The starting design is a 64-residue minibinder that lays four strands against a cupin domain-containing (S)-ureidoglycine aminohydrolase protein from Pseudomonadota.

Target: MRYHSSQPADDSVVPIQQAAQREPSGTPPAHLLLTPAPVCRNFTDYRSVDGAFTCGTWDSTPYHRSAMFYHHYELMYLLDGSVTFIDEIGRTETFVRGDIFLVEQSAQCSWESREDVAKVYAIYRPA

Starting binder: NDEEDEEDEEDNRSEVVEASIREEGDYIYIYLTVQKPNGERLRIRFKYLRLGDIKWRLVEAVIR

Backbone model:
Amino acid sequence: MRYHSSQPADDSVVPIQQAAQREPSGTPPAHLLLTPAPVCRNFTDYRSVDGAFTCGTWDSTPYHRSAMFYHHYELMYLLDGSVTFIDEIGRTETFVRGDIFLVEQSAQCSWESREDVAKVYAIYRPA
Amino acid sequence: NDEEDEEDEEDNRSEVVEASIREEGDYIYIYLTVQKPNGERLRIRFKYLRLGDIKWRLVEAVIR
């Protein structure tokens, strides 16, 4: 588990009052899929004005995709299910409900989920 | 995504230098800190309310 406390900073506060209901979303590119395409759903809860920061919730049926290059940072907090990642040097990690982890920009890793998965995510896209 | 990346020079890269989550009752706080090449830091906090096992509602976003 990789987290810690930090101080709040409140120069700019954006209240959000939307009801979050996930809608069908894109799936992994077909050429990366090693299994049939999943049914994915997403709701973007917040997007910064410049588009660099987003967060939201997502869920998917099971799937396995080969390694993908991450063009962004993505912090994931698993709400349900499990997922196994294998990185470019073969290190394998399986994350389960309650786990928090960061996929860093330029990571190359596969994704395998054998059950439905749900997560909260926070993404930063460097310019 | 079909954007092409330039080869980076070091002073053009922003990085996430801190990422963490804190739980407090039914609230979850997500923190990110980005450091820009010029040394400027941005601190982001997302506050979620847990409504169910897989249903959460964002109630506050702060960027500083």
């Amino acid at each position: 588990m990789r987290y810690h406390s930090s101080q709040p900073a409140d120069d700019s506060v954006v209240p959000i009052q939307q009801a979050a209901q996930r809608e069908p979303s894109g799936t992994p590119p077909a050429h990366l899929l090693l299994t049939p395409a999943p049914v994915c759903r997403n709701f973007t809860d917040y997007r910064s004005v410049d588009g660099a920061f987003t967060c939201g919730t997502w869920d998917s049926t099971p799937y396995h995709r080969s390694a993908m290059f991450y063009h962004h940072y993505e912090l994931m907090y698993l709400l349900d299910g499990s997922v196994t990642f294998i990185d470019e040097i073969g290190r394998t990690e399986t994350f389960v409900r309650g786990d928090i982890f960061l996929v860093e920009q330029s990571a190359q890793c596969s994704w395998e989920s054998r059950e439905d998965v749900a997560k909260v995510y926070a993404i930063y896209r460097p310019a | 995504n079909d954007e092409e990346d330039e080869e980076d020079e070091e002073d053009n890269r922003s990085e996430v230098v801190e990422a963490s989550i804190r739980e407090e009752g039914d609230y979850i706080y997500i923190y990110l800190t980005v450091q820009k090449p010029n040394g400027e830091r941005l601190r982001i906090r997302f506050k979620y309310l847990r409504l169910g096992d897989i249903k959460w509602r964002l109630v506050e976003a702060v960027i500083r």

Every structure and binding outcome here is a prediction from modelling, not a measurement.

The binder's first strand sets Val16 against target Tyr73 and Tyr124, and Ala19 and Ile21 against target Leu75. Binder Val34, Leu42 and Ile44 gather around target Phe53, while binder Phe46, Tyr48 and Leu58 cover the target's Asp45, Tyr46 and Cys55. Each mutant is compared with the parent sequence, meaning the best design so far.

## Ser20 to glutamate

Once p.Ser20Glu is made, the predicted interaction with the target is undermined. The first-strand serine only grazes target His4 and Leu75, and the mutant cannot be placed reliably. A longer, charged side chain may be hard to accommodate here.

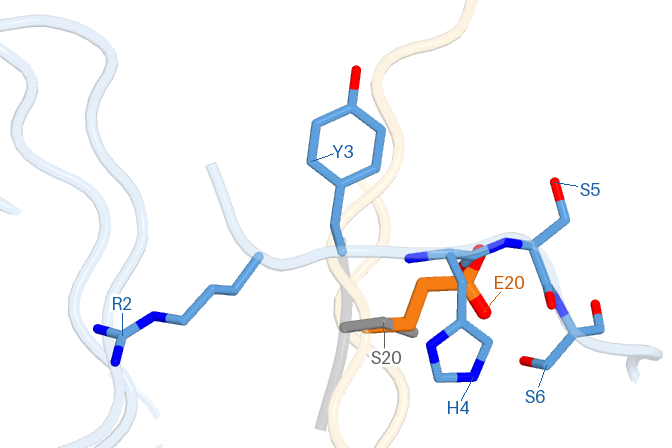
The p.Ser20Glu swap overlaid on the parent pose, with the old side chain gray, the new one orange and target Arg2 through Ser6 blue. Here and below, any dashes link polar atoms that lie close in one sampled model; the text counts only contacts that most of the models share.

## Ile44 to leucine

The modelled grip of the p.Ile44Leu mutant on the target loosens. Isoleucine rests on target Phe53 from the third strand, whereas leucine yields no dependable pose. The two are equal in size, so branching probably matters.

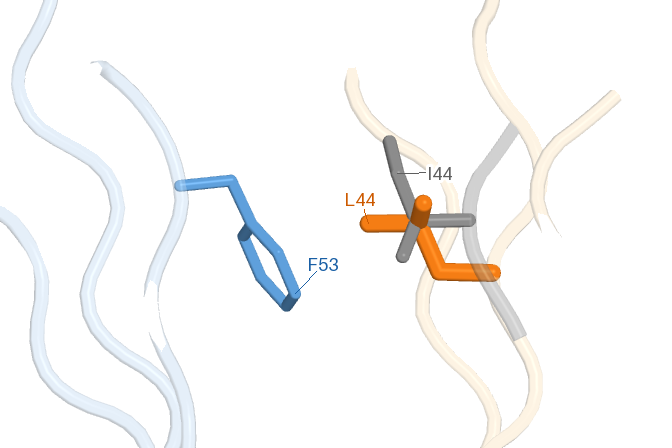
The p.Ile44Leu swap beside target Phe53.

## Asp53 to leucine

Relative to the parent sequence, p.Asp53Leu makes the computed interaction weaker. This loop aspartate forms a salt bridge with target Arg97, which leucine cannot do, and the mutant's placement is uncertain. The loop may prefer a polar residue.

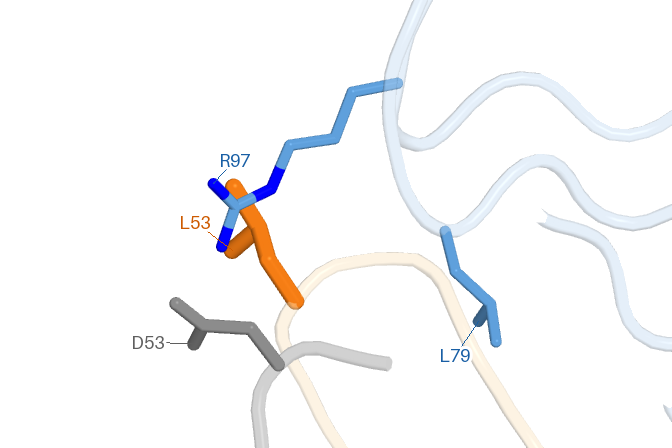
The p.Asp53Leu swap overlaid near target Leu79 and Arg97.

## Arg64 to tyrosine

What p.Arg64Tyr does to predicted binding is reduce it. The binder's last residue lies against target Asp10, and with tyrosine no convincing complex emerges. Losing a flexible, positive side chain may be the cost.

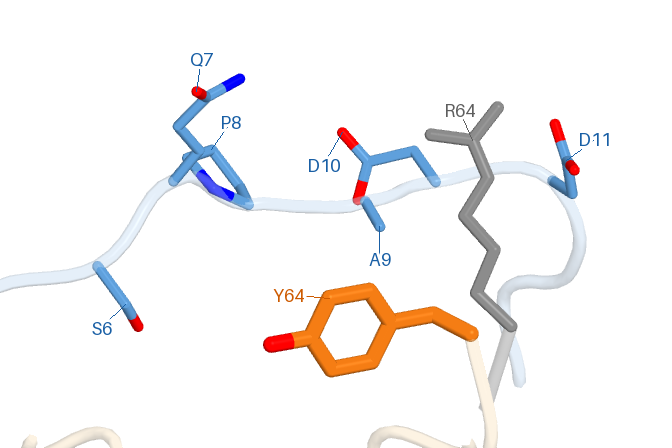
The p.Arg64Tyr swap overlaid near target Ser6 through Asp11.

## Leu58 to serine

Given p.Leu58Ser, expected binding drops. The fourth-strand leucine covers target Asp45, Tyr46 and Cys55, while the mutant finds no clear seat. Serine is probably too small and polar to fill that space.

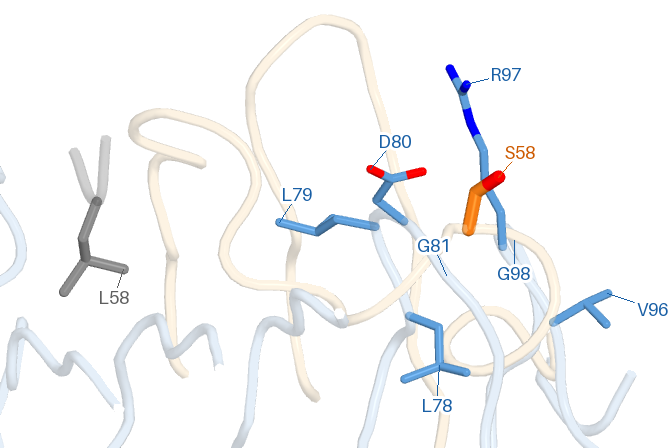
The p.Leu58Ser swap overlaid on the parent pose, with target residues including Leu79, Asp80 and Arg97.

## Tyr31 to asparagine

Once p.Tyr31Asn is made, the modelled interaction is undermined. This second-strand tyrosine only brushes target Ser6, yet replacing it leaves the pose in doubt. So faint a contact does not explain the loss.

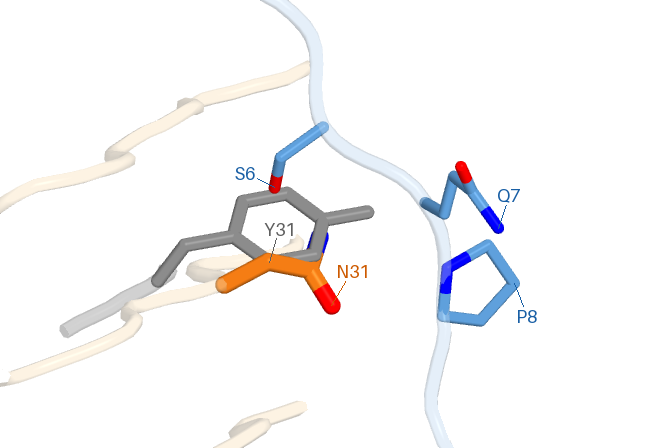
The p.Tyr31Asn swap overlaid near target Ser6, Gln7 and Pro8.

## Asp53 to valine

The predicted grip of the p.Asp53Val mutant loosens. Like leucine, valine removes the charge that pairs with target Arg97 and gives no reliable placement, suggesting that hydrophobic residues suit this loop position poorly.

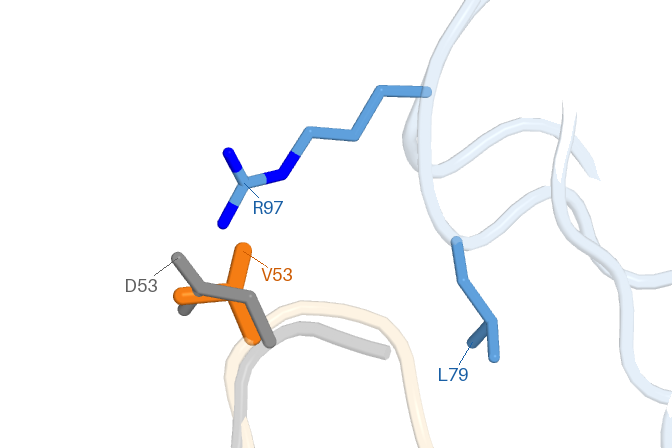
The p.Asp53Val swap overlaid near target Leu79 and Arg97.

## Ile28 to leucine

Relative to the parent sequence, p.Ile28Leu makes the predicted interaction far stronger. The second-strand isoleucine has no lasting target contact, but leucine nestles against target Tyr77 and Val120. Branching farther from the backbone plausibly lets it reach this hydrophobic patch. The gain comes even though binder Asp53 loses its salt bridge and binder Trp56 leaves target Tyr77. The swap is carried forward.

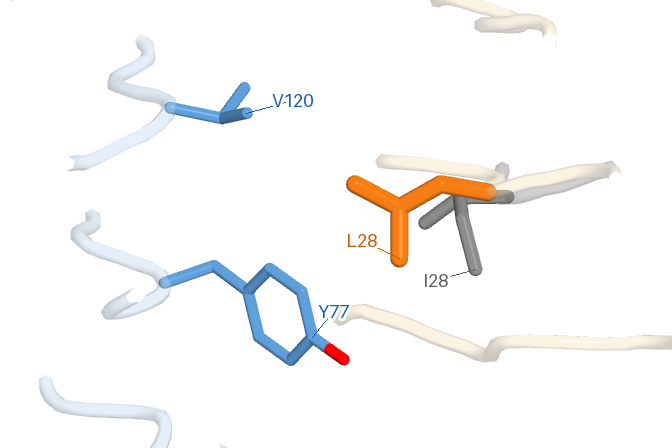
The p.Ile28Leu swap with target Tyr77 and Val120.

## Arg57 to glutamine

What p.Arg57Gln does to computed binding is improve it. The fourth-strand arginine skims target Gln18, and glutamine just as lightly meets target Pro15, Ile16 and Gln17, while binder Trp56 loses target Val120. These contacts offer no clear reason for the gain. The swap joins the parent sequence.

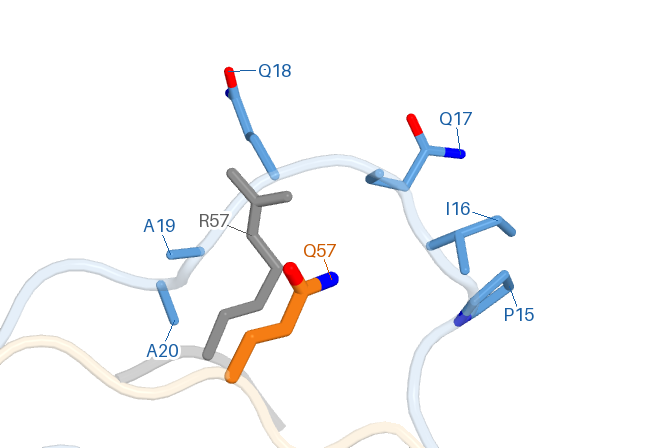
The p.Arg57Gln swap beside target Pro15 through Ala20.

## Glu60 to leucine

Given p.Glu60Leu, predicted binding stays about level. The fourth-strand glutamate now hardly reaches target Val13, and leucine finds no steady partner, although binder Trp56 regains target Val120. The position seems peripheral, and the swap is not kept.

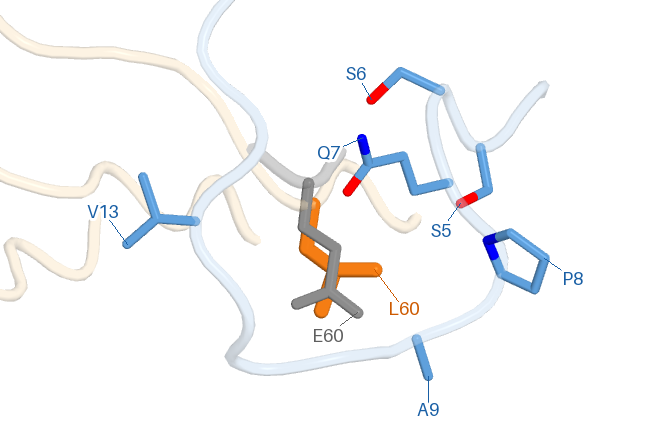
The p.Glu60Leu swap with target Ser5 through Ala9 and Val13.

## Ile54 to arginine

Once p.Ile54Arg is made, the modelled interaction is preserved much as in the parent sequence. The loop isoleucine touches target Leu79 and Ala118, and its backbone hydrogen-bonds to target Arg22. Arginine instead forms a salt bridge with target Asp80, but sits near the like charge of target Arg97.

Elsewhere, binder Asp53 regains its salt bridge, binder Leu58 picks up target Ile16, and binder Leu32 leaves target Leu75. Gains and losses appear to cancel, and isoleucine stays.

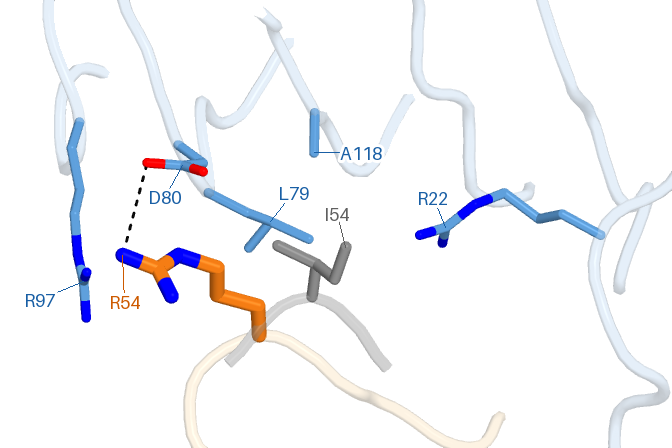
The p.Ile54Arg swap among target Arg22, Leu79, Asp80, Arg97 and Ala118.

## Val16 to isoleucine

The computed grip of the p.Val16Ile mutant loosens sharply. Both first-strand residues lean on target Tyr73 and Tyr124, but the binder shifts with isoleucine. The extra carbon may crowd an already snug fit against the rings.

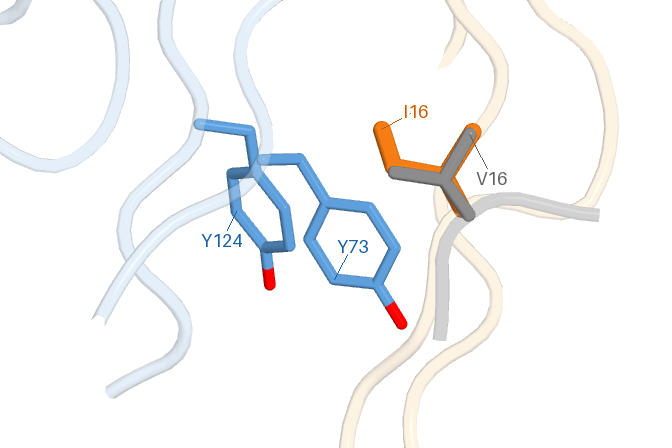
The p.Val16Ile swap with target Tyr73 and Tyr124.

## Ile63 to glutamate

Relative to the parent sequence, p.Ile63Glu makes the predicted interaction neither appreciably stronger nor weaker. Near the end of the fourth strand, hydrophobic contact with target Tyr46 becomes a hydrogen bond to it. Binder Ile44 replaces binder Leu58 on that tyrosine, and binder Leu32 gains target Ala122. The tyrosine apparently accepts either chemistry, and the swap is not kept.

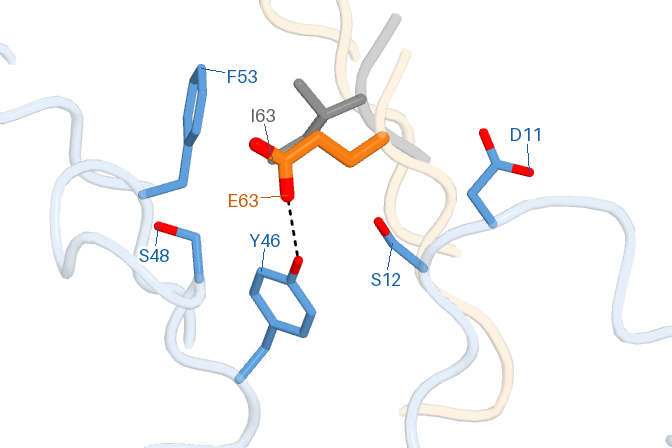
The p.Ile63Glu swap near target Tyr46, Ser48 and Phe53.

## Gln57 to valine

What p.Gln57Val does to expected binding is reduce it greatly. Glutamine's light touch on target Pro15, Ile16 and Gln17 gives way to firmer contact with Gln17 alone. Since glutamine also outranks arginine, this position may prefer a neutral, polar side chain, though the contacts do not explain so large a drop.

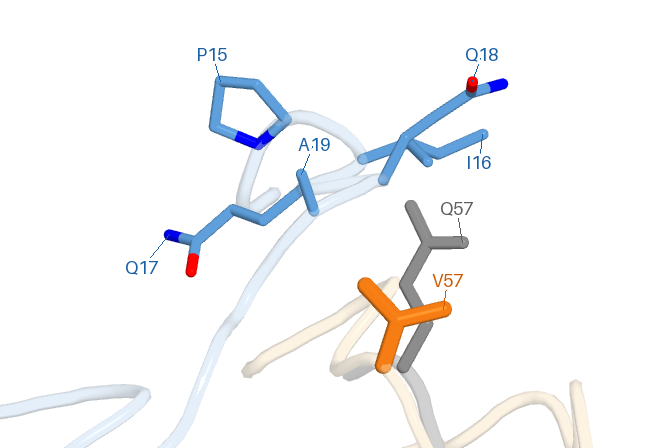
The p.Gln57Val swap beside target Pro15 through Ala19.

## Arg64 to leucine

Given p.Arg64Leu, modelled binding drops steeply. The terminal arginine has no persistent target contact in this parent sequence, yet the mutant lacks a trustworthy pose. Tyrosine and leucine both remove a positive charge, which may matter in ways direct contacts do not show.

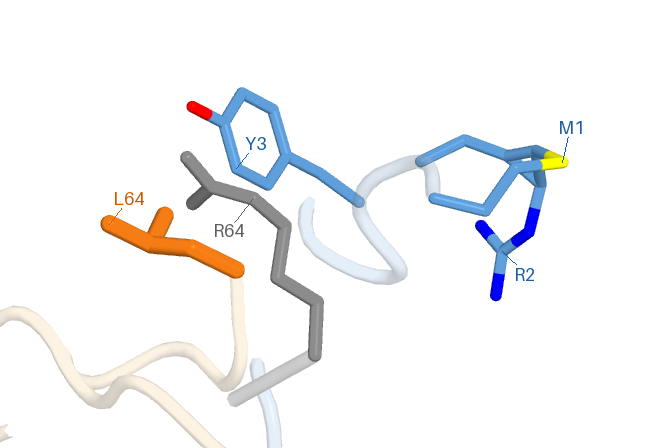
The p.Arg64Leu swap overlaid near target Met1, Arg2 and Tyr3.

## Trp56 to phenylalanine

Once p.Trp56Phe is made, the predicted interaction is greatly strengthened. The fourth-strand tryptophan now rests only on target Leu79, whereas phenylalanine reaches both Leu79 and Val120. The smaller ring probably fits better on a patch shared with binder Leu28. The swap is carried forward.

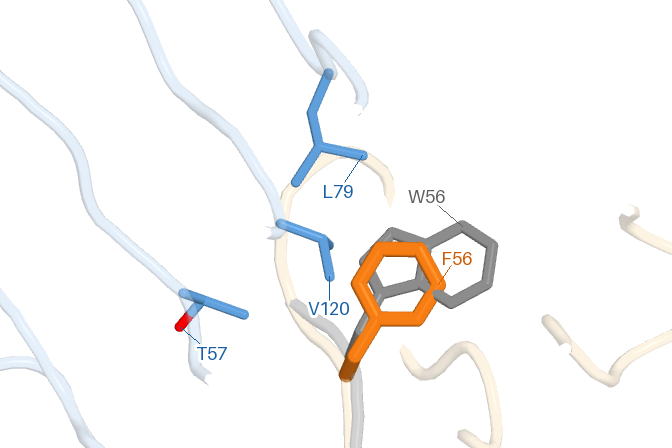
The p.Trp56Phe swap with target Thr57, Leu79 and Val120.

## Leu28 to valine

The expected grip of the p.Leu28Val mutant loosens drastically. Leucine spans target Tyr77 and Val120, while valine leaves the binder without a credible placement. Valine is shorter and, like the original isoleucine, branches next to the backbone, so it probably cannot fill this site.

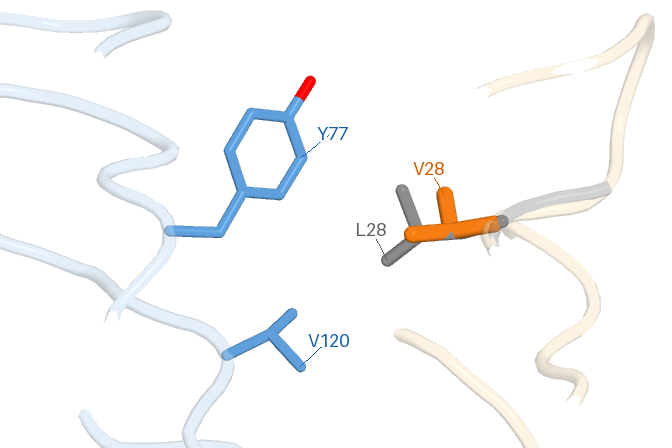
The p.Leu28Val swap overlaid near target Tyr77 and Val120.

## What the target favors

The best design carries p.Ile28Leu/p.Trp56Phe/p.Arg57Gln. Its predicted binding is far better than the start's, and its interface is modelled with confidence.

Final binder: NDEEDEEDEEDNRSEVVEASIREEGDYLYIYLTVQKPNGERLRIRFKYLRLGDIKFQLVEAVIR

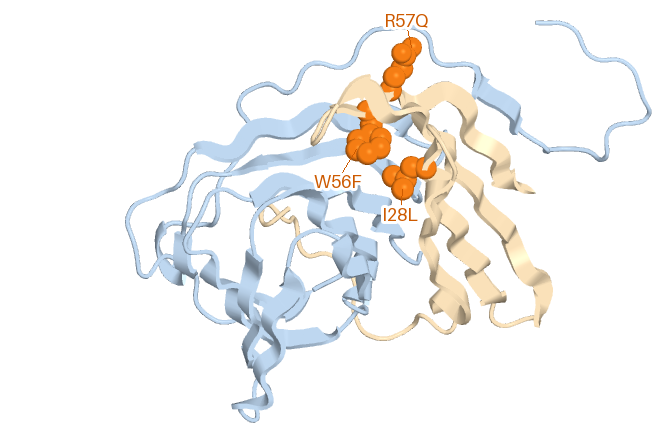
The whole final complex, with the target pale blue, the binder pale orange and the side chains of p.Ile28Leu/p.Trp56Phe/p.Arg57Gln as orange spheres.

The predictions favor a closely fitted hydrophobic face across the target's strands. The largest gains come at target Tyr77, Leu79 and Val120, with leucine at binder position 28 and phenylalanine at 56. Valine at 16 suits target Tyr73 and Tyr124, isoleucine at 44 suits target Phe53, and leucine at 58 suits the patch around target Cys55.

Other modelled contacts are untested by swaps. Binder Ala19, Ile21, Leu32, Val34, Leu42 and Phe46 extend the hydrophobic face, while binder Glu23 and Tyr48 hydrogen-bond to target Tyr77 and Asp45, respectively. In the final model, the binder's first three residues also meet the target, with Asp2 forming a salt bridge to target Arg65.

Around that face, the predictions favor glutamine at binder position 57 and retaining Ser20, Tyr31, Asp53 and Arg64. Positions 54, 60 and 63 each tolerate the one alternative tried. They disfavor hydrophobic replacements at 53, 57 and 64, a small polar residue at 58, extra bulk at 16, and branching next to the backbone at 28.